The surface that the binder covered belonged to a gammaproteobacterial GTP-binding protein. It comprised an exposed strand, a largely hydrophobic sheet face beside it, and helices at either end.

Target sequence: MNAALFKEYLPLLQKSEPTIKQPVKWKNALGELNANLDISIADPAKSSSSTNKDIKSLNFDVKLPLNVVTETAKQLNLSEGMDAEKAQKRADKQISGMMTLGQMFQLITIDNNTASLQLRYTPGKVVFNGQEMSEEEFMSRAGRFVH

Starting binder: MIFGFIFAFYGFIILLQYITEELKQREGKDGYSIEITEMEVDSKNPKAEKLLKLLFKEAMEAIKEFIRYIRRRRRRRRR

The binder laid its first helix across target L37, I39, F60, V24 and W26. Its two short strands paired with the target backbone between T19 and K27, and its second helix met target Y9 and L13. All structures and outcomes described here were model predictions, untested by experiment.

## Trial 1: Positions 10, 39 and 41

Y10→E/M39→L/V41→T was predicted to be neutral relative to the starting design, the first running best. Binder Y10 had hydrogen-bonded to target Q22, which glutamate only grazed. Binder L39 kept the contact with target I20 and also reached Q22, perhaps compensating, while position 41 stayed peripheral. The edits were not kept.

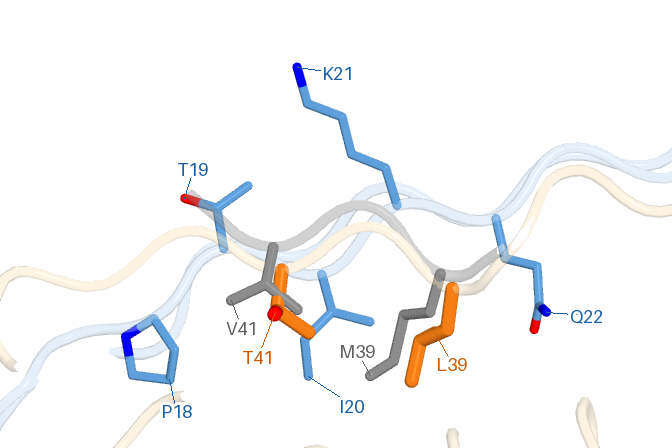
M39→L and V41→T near target I20 and Q22, with old side chains in gray, new ones in orange and target residues in blue. These views use one predicted model apiece and draw its polar contacts as dashes; the description keeps to bonds found in a majority of the models.

## Trial 2: Positions 12, 23 and 26

F12→L/L23→I/R26→V was inferior by the score and was discarded. Binder L23 and R26 had rested against target Q75 and S79, while F12 had skimmed target L33. The variant could not be placed reliably. Two β-branched residues may have unsettled the binder's first helix, but no new contacts were available to support this.

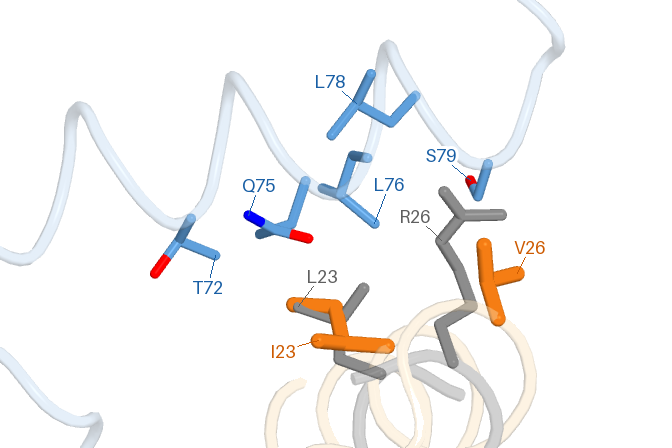
L23→I and R26→V beside target Q75, L76 and S79.

## Trial 3: Positions 2, 16 and 36

The model predicted I2→Q/L16→S/I36→M to be deleterious, so it too was dropped. Binder I2 had touched target I55, L16 had lain against target W26, and I36 had been marginal. No dependable arrangement emerged for the variant. Polar replacements at two hydrophobic contacts were a plausible cause, though neither was tried alone.

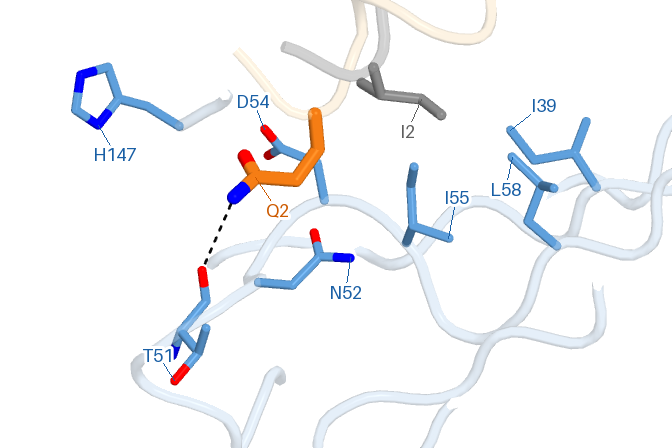
I2→Q near target I39, D54 and I55.

## Trial 4: Positions 19, 32 and 39

I19→N/Y32→K/M39→W was inferior to the running best by the score, and its placement was uncertain. Binder Y32 had set its ring against target W26 and hydrogen-bonded to target N28 and T72, a combination lysine would struggle to reproduce. Binder I19 had been peripheral, but bulky tryptophan replacing M39 beside target I20 could also have contributed. The edits were rejected.

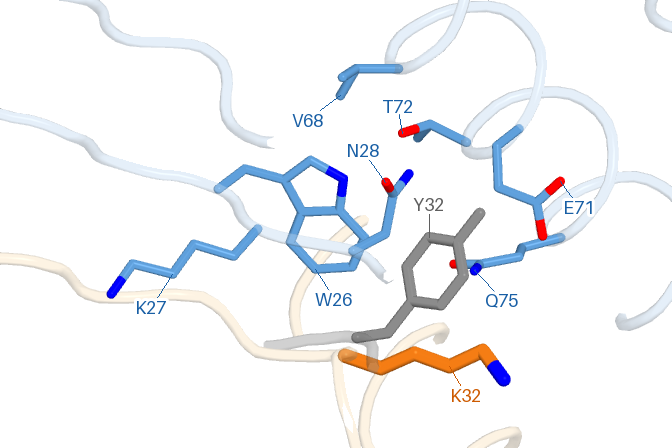
Y32→K among target W26, N28 and T72.

## Trial 5: Positions 20 and 45

T20→S/N45→S made essentially no difference to the score and was not adopted. Serine at binder position 20 preserved the hydrogen bond to target W26, suggesting that threonine's methyl group was dispensable. Loop position 45 only brushed target S16 in either form.

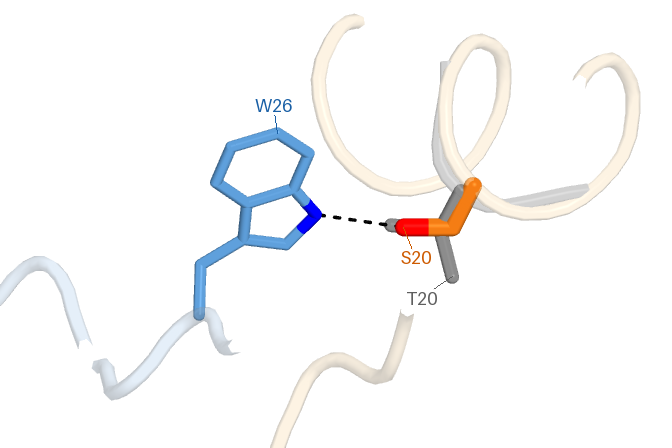
T20→S next to target W26.

## Trial 6: Positions 2 and 36

A neutral outcome was predicted for I2→V/I36→M. Binder V2 retained target I55 and added I39 and D54, so a smaller hydrophobic residue evidently fitted. Binder M36 settled against target Q22 and V24, while neighboring T37 lost target P23. The running best was unchanged.

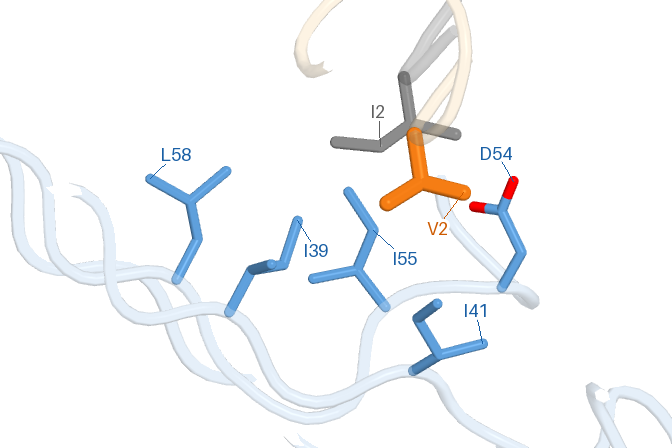
I2→V beside target I39, D54 and I55.

## Trial 7: Positions 5, 9 and 42

F5→I/F9→N/D42→Y scored about level with the running best and was not kept. Both binder phenylalanines had touched target L37 and F60; afterwards I5 reached only target L58, and N9 only target L37. Binder Y42 kept the backbone bond to target T19 and leaned on target K21, while binder R26 gained a hydrogen bond to target Q75. These gains may have offset the thinner hydrophobic contact.

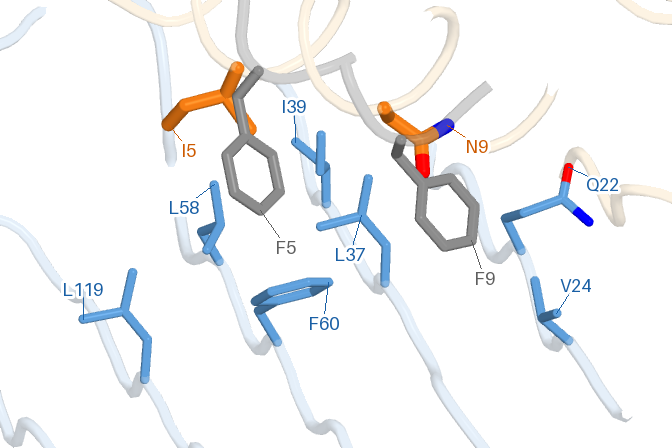
F5→I and F9→N over target L37, L58 and F60.

## Trial 8: Positions 8, 9 and 39

A8→D/F9→E/M39→F was predicted to be deleterious and was set aside. Binder A8 had made no lasting contact, M39 had touched target I20, and F9 had covered target Q22, L37 and F60. The variant had no trustworthy placement. Burying a carboxylate against leucine and phenylalanine is costly, which made position 9 a likely but unproven cause.

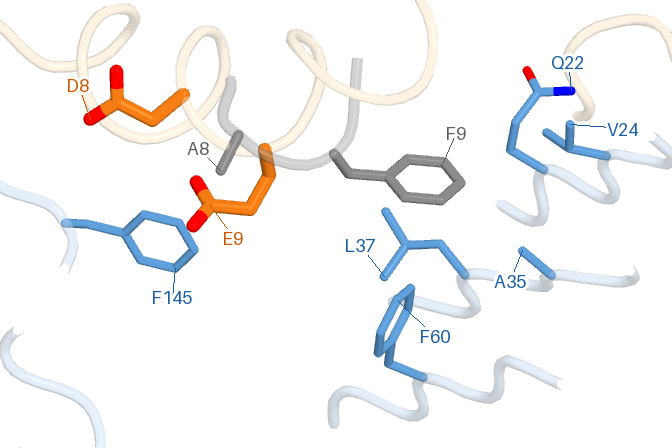
A8→D and F9→E, overlaid on the earlier design's pose, near target Q22, L37 and F60.

## Trial 9: Positions 1, 35 and 51

For M1→T/E35→Y/L51→M, the prediction was neutral, and the starting design stood. Binder position 1 lost its contact with target M139. Binder Y35 maintained backbone pairing with target K25 and lay against both K25 and K27, whose long side chains can accommodate a ring. Binder M51 touched target Y9 and L13, as leucine had.

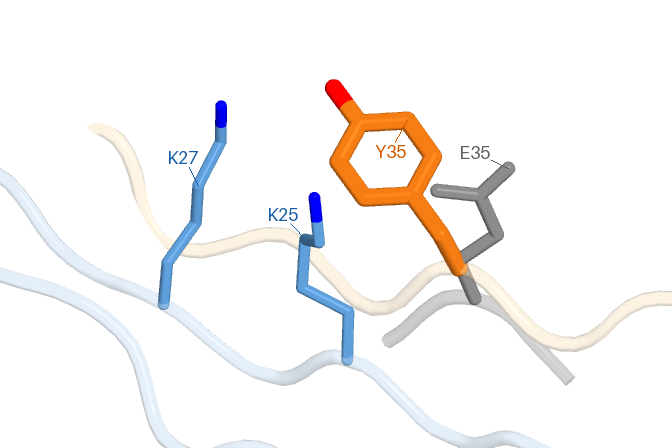
E35→Y alongside target K25 and K27.

## Trial 10: Positions 8 and 55

A8→G/L55→F left the score about where it was and was not carried forward. Binder position 8 stayed clear of the target. Binder L55 had touched target M1, and phenylalanine extended this to target F6, Y9 and L13. The contacts did not explain the lack of benefit, although glycine may have weakened the first helix.

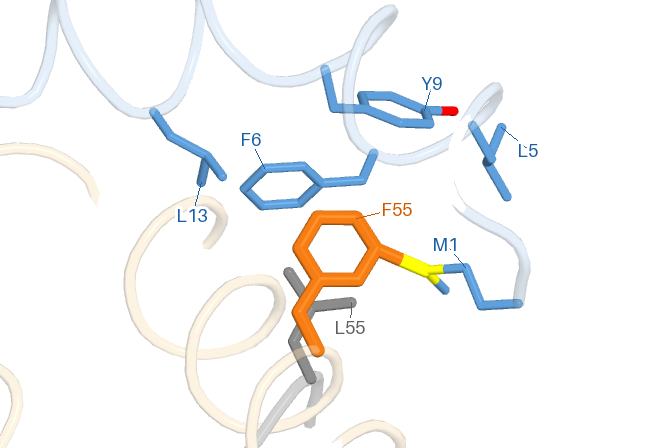
L55→F against target M1, F6, Y9 and L13.

## Trial 11: Positions 9, 41 and 42

F9→Y/V41→I/D42→K was superior by the score and became the running best. Binder Y9 kept phenylalanine's contacts with target Q22, L37 and F60, reached target A35 and N36, and hydrogen-bonded to the Q22 backbone. Tyrosine seemed suited to a hydrophobic site with a polar rim. Binder I41 remained marginal and K42 retained backbone pairing with target T19, so tyrosine was the likeliest contributor, though it was not isolated.

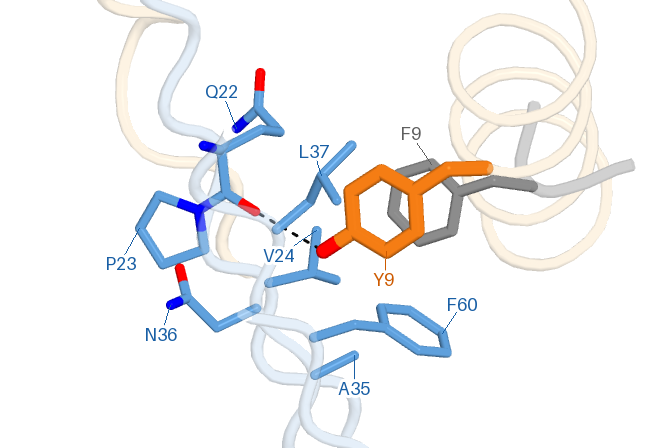
F9→Y among target Q22, A35, N36, L37 and F60.

## Trial 12: Positions 9, 42 and 55

Against this new running best, Y9→Q/K42→L/L55→R was inferior by the score. Binder Q9 still bonded to the target Q22 backbone but lost target A35, N36 and F60. Binder R55 gave up leucine's contact with target F6 and scarcely reached target M1, while L42 still paired with target T19. Reduced hydrophobic coverage probably mattered, and the edits were discarded.

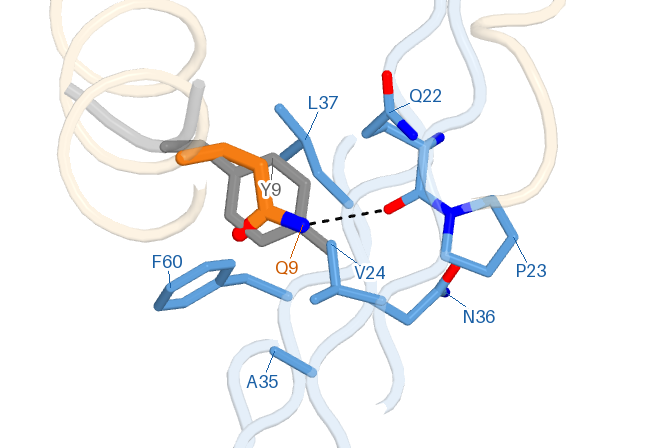
Y9→Q near target Q22, L37 and F60.

## Trial 13: Positions 56 and 62

F56→I/A62→E was predicted to be beneficial, and both edits were carried forward. Binder position 62, previously out of contact, now hydrogen-bonded to the backbone of target M1. Binder I56 largely withdrew from target I20, while binder I6 moved against that residue and F3 reached target L13. Either the new polar contact or this repacking could have accounted for the gain.

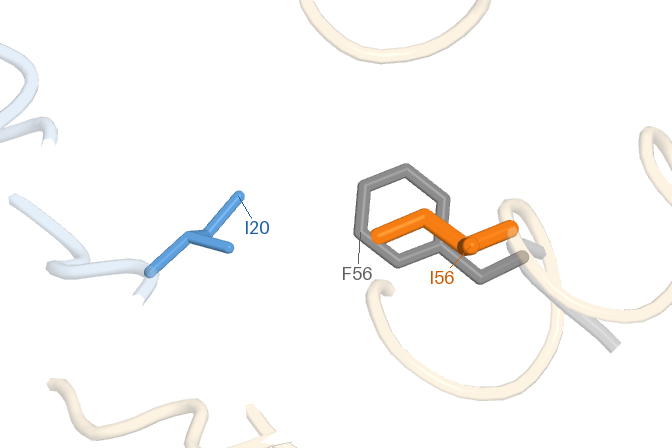
F56→I beside target I20.

## Trial 14: Positions 9 and 19

Y9→D/I19→M was far inferior by the score and was rejected. Binder D9 touched only target L37, losing the Q22 backbone bond and the contacts with target N36 and F60. Binder M19 kept target L76 and added W26, making it the less likely cause. Similarly sized asparagine had been tolerated at position 9 in trial 7, albeit in another background, so buried charge probably compounded the loss of the ring.

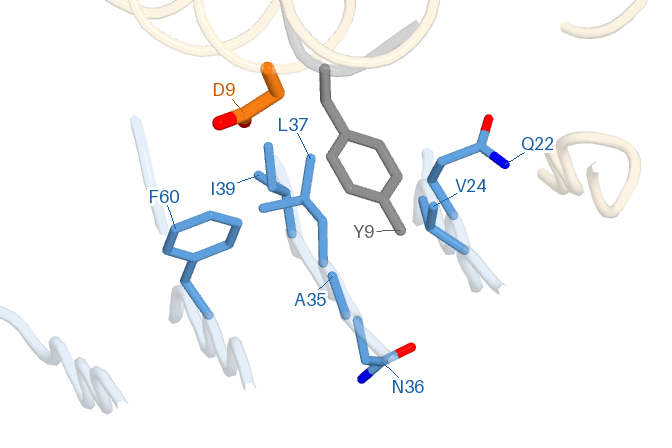
Y9→D near target Q22, N36, L37 and F60.

## Trial 15: Positions 40, 44 and 51

The predicted effect of E40→F/K44→A/L51→A was neutral, and the running best stayed. Binder F40 retained the backbone and side-chain contacts with target K21. Binder A44 lost the backbone bond to target S16 and the salt bridge to target E17, but also removed a positive charge near target K46, possibly balancing the cost. Binder A51 kept target Y9 while releasing L13.

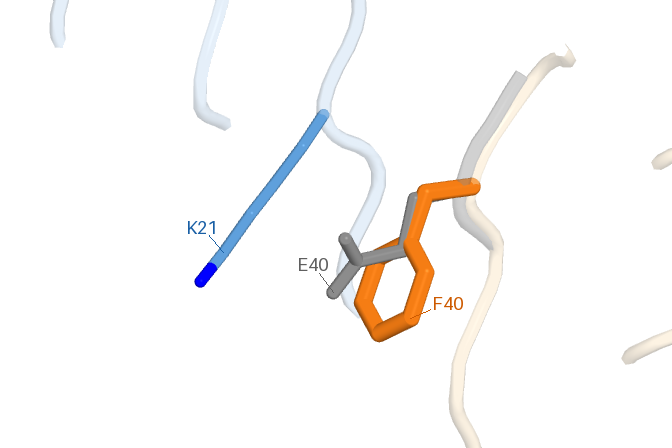
E40→F alongside target K21.

## Trial 16: Positions 27, 33 and 51

E27→L/S33→I/L51→I proved superior by the score and was adopted. Binder L27 rested against target Q75, which glutamate had only grazed, and neighboring R26 gained a hydrogen bond to Q75. Binder I33 kept its backbone pairing with target K27 and, being β-branched, may have stabilized its strand. Binder I51 preserved the contacts with target Y9 and L13. No single edit could be credited.

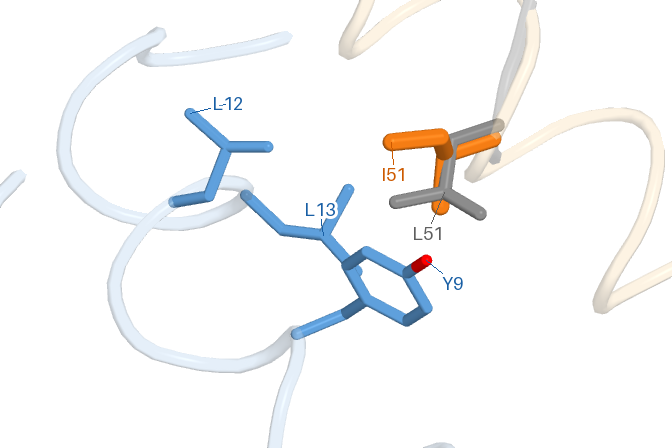
L51→I beside target Y9, L12 and L13.

## Trial 17: Positions 27, 31 and 42

L27→H/G31→R/K42→V was predicted to be deleterious and was not retained. Binder H27 stayed against target Q75 and hydrogen-bonded to it, but binder R26 lost its own bond there, and binder F12 and I19 lost target L33 and W26, respectively. Binder V42 still paired with target T19. Binder R31 hardly engaged the target, although replacing a glycine may have strained its loop.

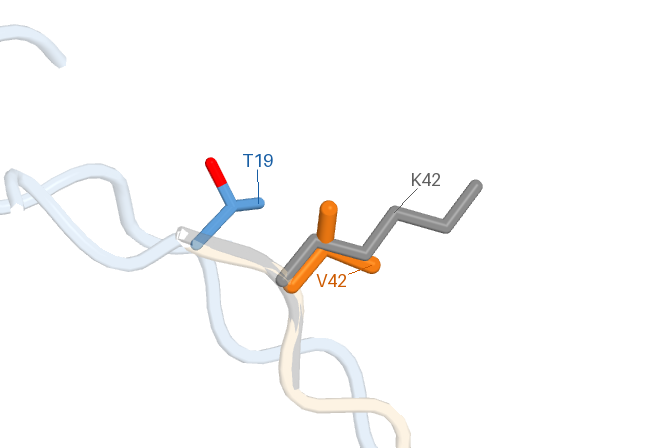
K42→V next to target T19.

## What the target favored

The overall best design came from trial 16 and combined F9→Y/E27→L/S33→I/V41→I/D42→K/L51→I/F56→I/A62→E. It was far superior to the start by the score, and its interface was predicted with confidence.

Final binder: MIFGFIFAYYGFIILLQYITEELKQRLGKDGYIIEITEMEIKSKNPKAEKILKLLIKEAMEEIKEFIRYIRRRRRRRRR

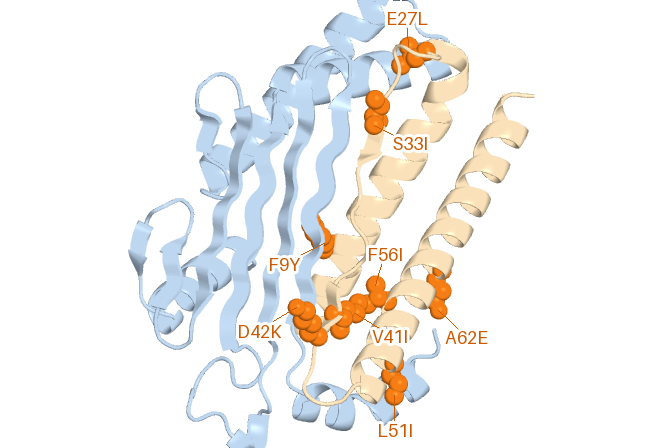
The final complex, with the target pale blue, the binder pale orange and side chains differing from the start as orange spheres.

The predictions favored a hydrophobic first helix, with binder positions 2, 3, 5 and 6 covering target I55, F6, F60 and I39. At binder position 9 they favored tyrosine, which in the final model lay against target L37 and F60 while hydrogen-bonding to the backbones of target Q22, A35 and N36. Around target W26, the best design retained binder L16, a hydroxyl at position 20 and Y32, with binder L23, R26 and L27 meeting target Q75 nearby.

Along the target's exposed strand, backbone pairing through binder positions 33, 35, 40 and 42 persisted with varied side chains. On the binder's second helix, the predictions favored nonpolar residues at 51, 52 and 55, and the best design had glutamate at 62 against target M1.

The clearest thing to avoid was an acidic residue at binder position 9. More tentatively, since edits came in groups, the predictions disfavored polar replacements at binder positions 2, 16 and 55, loss of the ring at 32, and β-branched residues at 23 and 26.